# A minibinder on the helix and loops of ribonuclease VapC

The surface covered on ribonuclease VapC from Pyrodictiaceae consisted of a helix bearing both acidic and hydrophobic side chains, the loop leading into it, and a separate arginine-bearing loop. A 94-residue minibinder lay across it, mainly using its first two helices.

Target sequence: MIYVDTNVVVSYVNRRDPLHEAAERLVARLRSRGLVASQLVVLELFAVYSRVMKVNDIELEAIVEYSLATLGARVEQVECVKLFAEAQRYAHVLRLRTLDLLHVVSAYLLGAEGIATFDRDIVAKSTTIEETLGLRVYTSPQPSNRS

Starting binder: SEEDYEKLSNLVDIVDQLGFNEEQIEKFFLIAARKVKKRGLPEKPVFLKFFKKLIEKAEKGNKSAKILIDIVLKSMKEDGKKELVEKMKKLLKQ

Computed backbone of the complex, before any changes:
Amino acid sequence: MIYVDTNVVVSYVNRRDPLHEAAERLVARLRSRGLVASQLVVLELFAVYSRVMKVNDIELEAIVEYSLATLGARVEQVECVKLFAEAQRYAHVLRLRTLDLLHVVSAYLLGAEGIATFDRDIVAKSTTIEETLGLRVYTSPQPSNRS
Amino acid sequence: SEEDYEKLSNLVDIVDQLGFNEEQIEKFFLIAARKVKKRGLPEKPVFLKFFKKLIEKAEKGNKSAKILIDIVLKSMKEDGKKELVEKMKKLLKQ
């Protein structure tokens, strides 16, 4: 199974996102292996959509549920005490920002074979993540020209 | 009240902002409608006010609003809300 980072979910759902086509290609490549998200991804979806759109509580719940359903991702719980303990254990090796670290360690604790992400910091650490956690990093072959 | 009506007040803007096609609009609406039903449906006057706002946006040329009008009618017909459907049809004939 493949753990799906929040940025992939958002780019997949938002057809106007500059990375939408990259997200479609990435998901099409990985969907047959089983897509999984954690409660951290669910929380981030609430936070992201609340910042970028005008939504009330029901609409926000609906777009978060729609996002995971249309992606075909299962939501799996990661035990929070264990997540934080394991994140602390690997922090000095991975040297990621807090949320990136929690996503990578969540994927590891769920037994995922890989993580799908567009996050440049995670992608830059792909060799270290694979060597340390046995977790492959899947991303778009190229970031689109954005400058 | 208008606050209760706001539970679905942004649907057109959400689907427009995300660029949803007709199939995606329908899937999103059905999820949103289910969540409204779980919290108790608004009274008929509040729901009809919501529907009037869809009509206003559709009359201004909003394509997503036109799609939502059809989806909402279909949903209420499938739910057996005959009296509500007839009132919705009367609003559309204006």

Binder helix 1 ran past the target's V52 to E59 and ended beside R15 and R16. Helix 2 faced the target's A62, I63 and Y66, with basic side chains reaching the acidic D57, E61 and E65.

All structures and effects described here came from computation, not from experiment. Each mutant was compared with the parent sequence, meaning the best design up to that point.

## The hydrophobic patch and positions away from the target

Changing F to L at position 28, in binder helix 2, was predicted to make binding much weaker. Leucine touched the same target residues as phenylalanine: A62, I63 and Y66. Elsewhere, however, binder K7 and S9 lost backbone hydrogen bonds to the target's N56 and E59, and N10 left K54, while new contacts formed with the target's Y49 and R15. A branched side chain may have filled the patch differently from a flat ring and shifted the binder. F28 was retained.

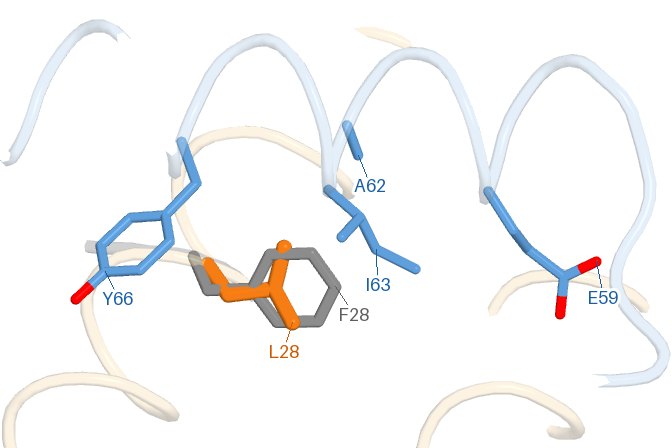
F to L at position 28 near target E59, A62, I63 and Y66, with the old side chain gray, the new one orange and target residues blue. Dashes in these pictures mark polar contacts in a single prediction; a bond that most other predictions lack is treated as absent in the text.

With K to E at position 77, in helix 4, computed binding stayed about level. Neither residue made steady contact with the target, which probably explains why reversing the charge mattered so little. The parent kept its lysine.

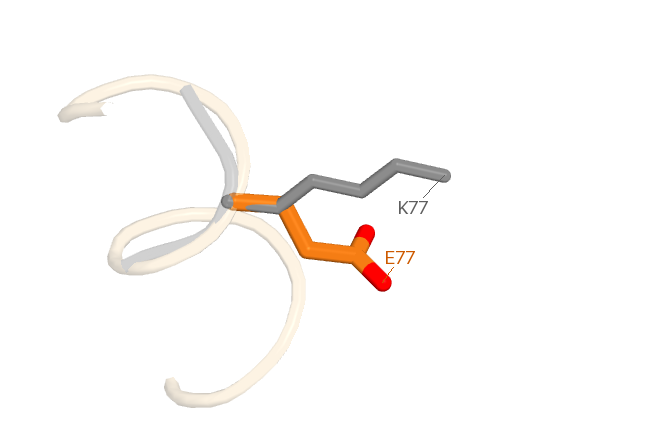
K to E at position 77, with no target residue close enough to draw.

The mutant with Y to K at position 5, in helix 1, was predicted to bind more tightly and became the parent sequence. Neither side chain had a lasting contact with the target, so contacts did not explain the gain. Lysine favors helices and suits exposure to water, so an indirect effect on helix 1 was possible.

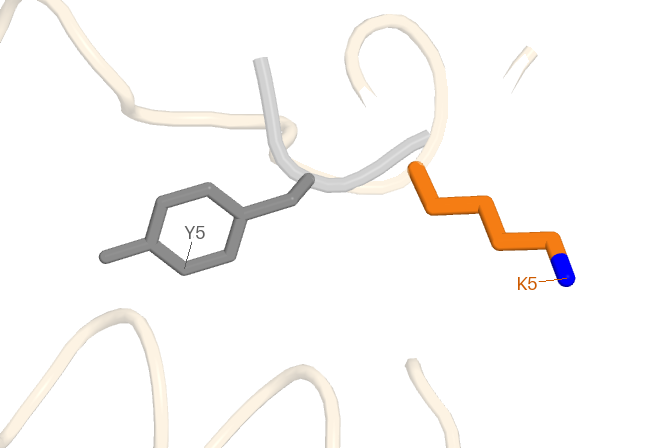
Y to K at position 5, with no target residue near enough to show.

L to I at position 73 left predicted binding essentially unchanged and was not adopted. This helix 4 position stayed clear of the target with either hydrophobic residue.

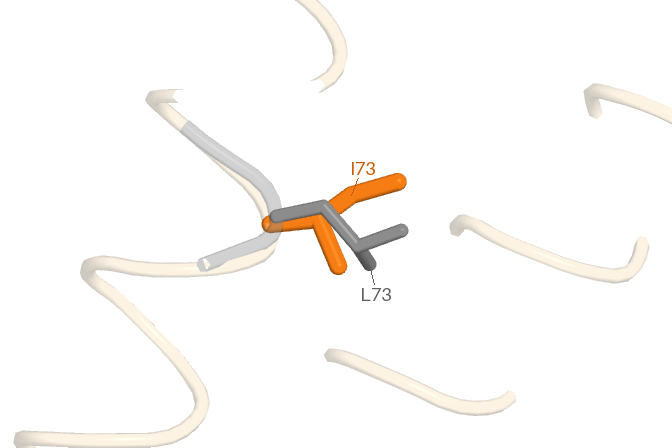
L to I at position 73, with no target residue in drawing range.

## The rim and center of the interface

Computed binding hardly moved with E to D at position 6, in helix 1. Both acids only grazed the target's N56, so shortening the side chain gave up little. A backbone hydrogen bond appeared between binder L11 and target E59, but the change was not kept.

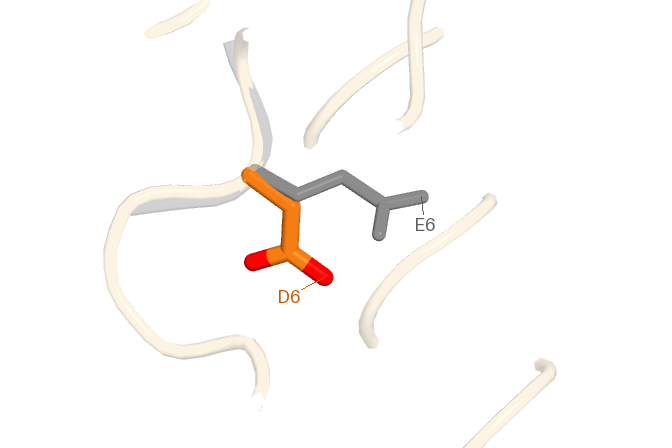
E to D at position 6, with no target residue close enough to draw.

R to K at position 34, in helix 2, was computed to be neutral and was set aside. Arginine had formed a salt bridge with the target's E65, whereas the shorter lysine made no steady contact. That bridge seemed dispensable, perhaps because binder K35 also paired with E65.

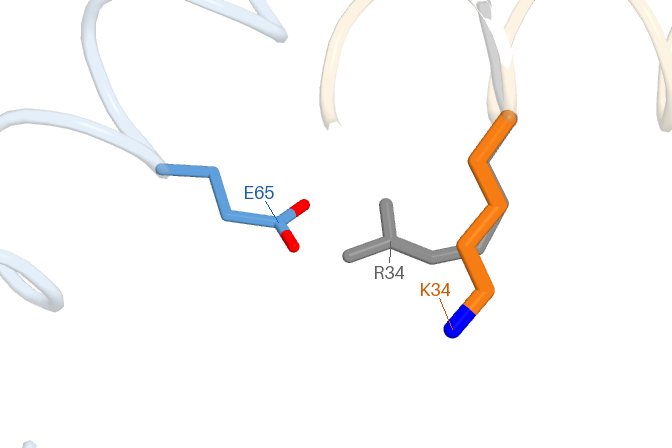
R to K at position 34, beside target E65.

The mutant with L to V at position 18, at the end of helix 1, was predicted to bind about as tightly as the parent. Valine no longer reached the target's M53 and I63, but it still touched N14 and kept the hydrogen bond between its backbone and that of R15. The main chain may have mattered more here than side-chain reach. Leucine remained.

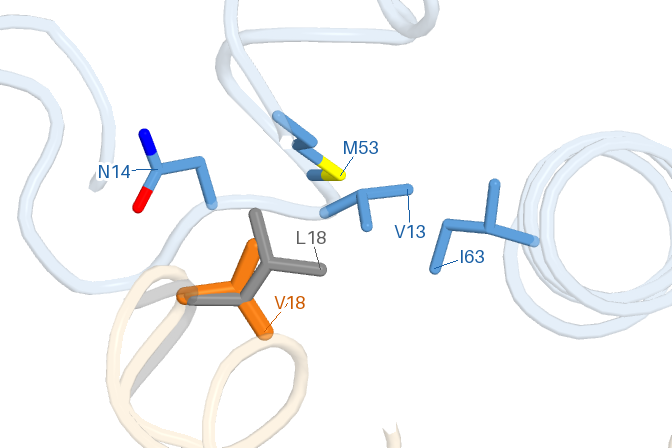
L to V at position 18, among target V13, N14, M53 and I63.

For F to Y at position 28, predicted binding was about the same. Tyrosine preserved the ring's contacts with the target's A62, I63 and Y66, and its hydroxyl could account for a new hydrogen bond to the E59 backbone. That bond brought no clear benefit and F28 stayed, but the contrast with leucine suggested a preference for a ring.

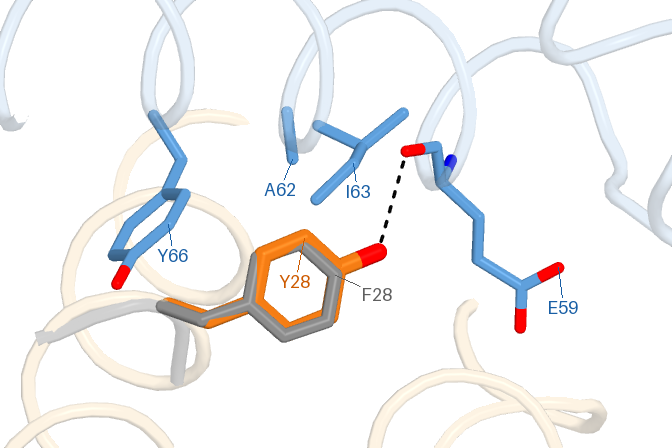
F to Y at position 28, near target E59, A62, I63 and Y66.

## Helices 1 and 2 along the target's acidic stretch

Computed binding went up with A to K at position 33, in helix 2, and this mutant became the parent sequence. Neither residue was in steady contact with the target. The gains appeared in helix 1, where binder E6 and L11 made backbone hydrogen bonds to the target's N56 and E59, and K7 formed a salt bridge with D57. The lysine may have altered how the helices sat, or added attraction to this acidic surface from a distance.

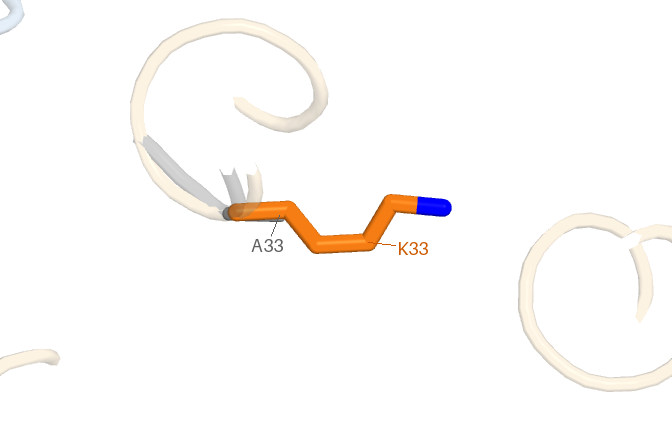
A to K at position 33, with no target residue near enough to show.

L to R at position 11, in helix 1, was computed to be strongly unfavorable, and leucine was kept. The backbone hydrogen bond to the target's E59 survived, so the contacts gave no explanation. Leucine may have helped hold the binder's helices together near the interface, where a long, charged side chain would be hard to bury.

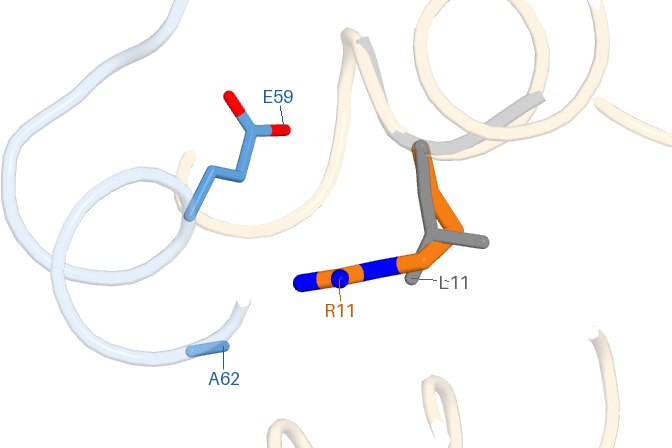
L to R at position 11, near target E59 and A62.

Predicted binding was little affected by R to E at position 39, in helix 2, and the change was dropped. Salt bridges to the target's D57 and E61 disappeared, and the new acid sat near the like charge of E61, while contact with I58 persisted. These charge pairs apparently contributed little, as is common where water can screen them.

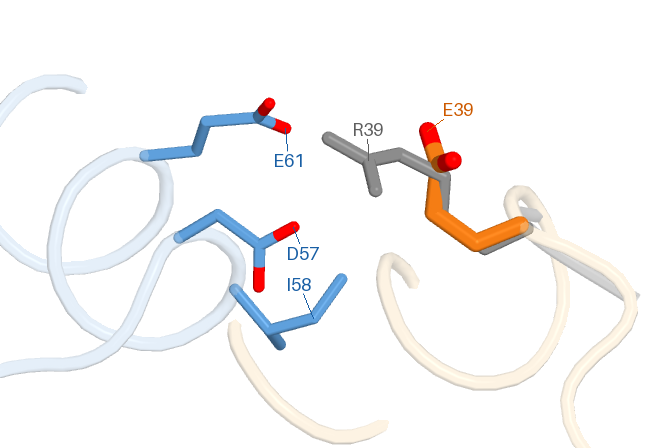
R to E at position 39, beside target D57, I58 and E61.

## The target's loops and the edge around I58

N to Q at position 21, in the loop after helix 1, made no real difference to computed binding. Both amides merely brushed the target's R15. Binder Q24 came to rest against that arginine while G19 lost its backbone hydrogen bond to it, possibly an even trade. N21 was retained.

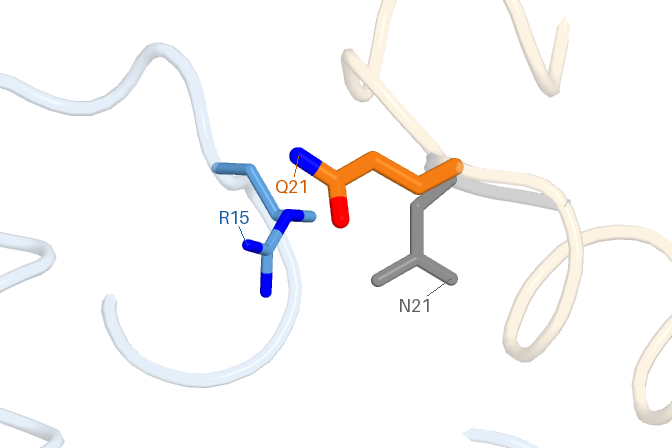
N to Q at position 21, beside target R15.

With N to Y at position 10, in helix 1, the binder was predicted to hold about as tightly as before. The larger ring added the target's V55 and N56 to the existing contacts with K54 and E59, but gave up the side-chain hydrogen bond to E59 while keeping the backbone one. Binder S9 gained a hydrogen bond to N56 as K7 lost its own, and Q17 left the target's M53. Gains and losses seemed to cancel, and asparagine stayed.

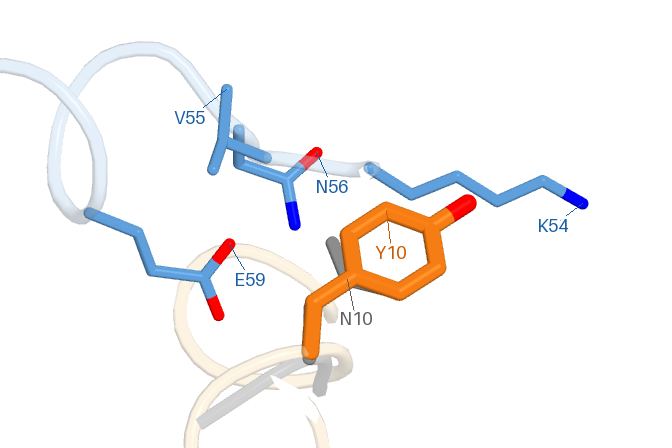
N to Y at position 10, against target K54, V55, N56 and E59.

R to M at position 39 also left computed binding level and was not carried forward. Methionine lay against the target's I58 without any salt bridge. Arginine, glutamate and methionine all offered an aliphatic stretch to I58, which may be all this position needed.

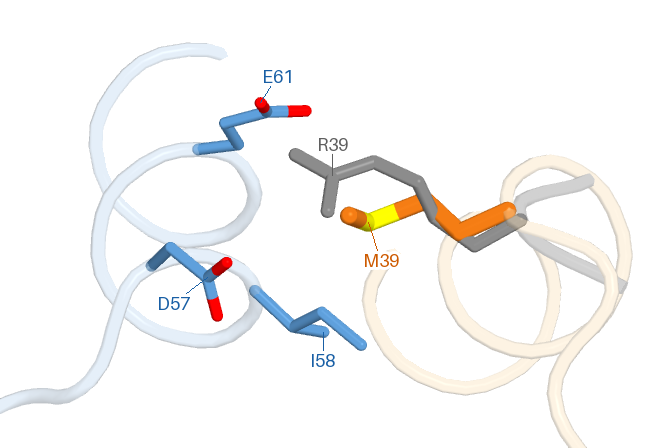
R to M at position 39, beside target D57, I58 and E61.

E to N at position 6 was computed to be neither favorable nor unfavorable, so glutamate remained. The backbone hydrogen bond to the target's N56 held with either residue. As with aspartate earlier, side-chain identity seemed unimportant.

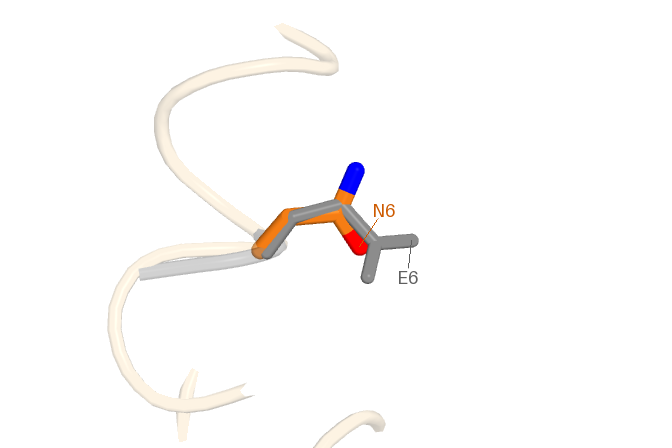
E to N at position 6, with no target residue in drawing range.

## The patch at A62, I63 and Y66

For F to H at position 28, predicted binding stayed close to the parent's, and F28 was kept. The smaller, more polar ring lost the target's A62 but still met I63 and Y66. Since histidine and tyrosine were tolerated and leucine was not, a flat aromatic shape appeared more important than hydrophobicity, although leucine was tried in an earlier parent.

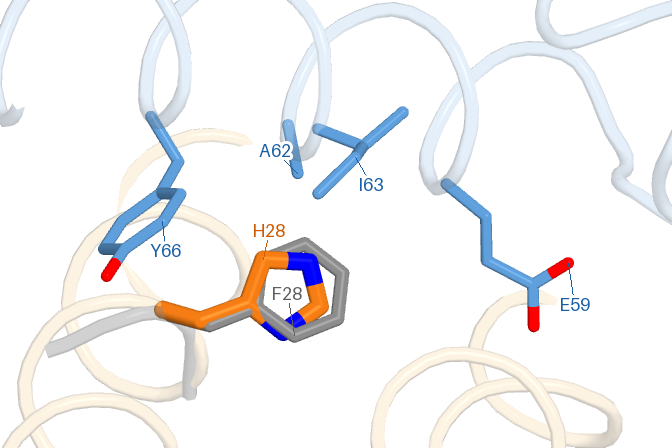
F to H at position 28, near target E59, A62, I63 and Y66.

## The complex and the target's preferences

The best design carried Y to K at position 5 and A to K at position 33. It was predicted to bind much more tightly than the starting binder, with a confidently modelled interface.

Final binder: SEEDKEKLSNLVDIVDQLGFNEEQIEKFFLIAKRKVKKRGLPEKPVFLKFFKKLIEKAEKGNKSAKILIDIVLKSMKEDGKKELVEKMKKLLKQ

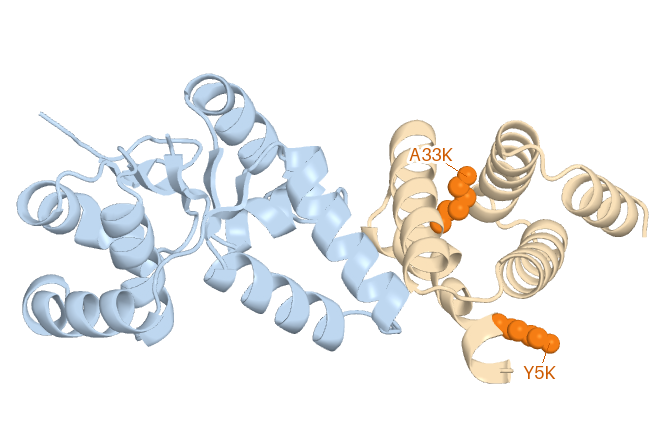
The final complex, with the target pale blue, the binder pale orange and the side chains that differ from the start as orange spheres.

The predictions favored an aromatic ring at binder position 28, over the target's I63 and Y66, and leucine at position 11, beside E59. Hydrophobic F20 and I31 also covered the patch around Y66, though neither was varied. Backbone hydrogen bonds tied helix 1 and the following loop to the target's R15, R16, N56 and E59, and the side chains tried at binder positions 6, 10, 18 and 21 were interchangeable with the originals.

Lysine was favored at positions 5 and 33, apparently for indirect reasons. The salt bridges from R34 and R39 could each be lost at little predicted cost, while the one from K35 went untested. The changes to avoid, by these predictions, were leucine at position 28 and arginine at position 11, both of which were computed to weaken binding greatly even though their own contacts looked intact.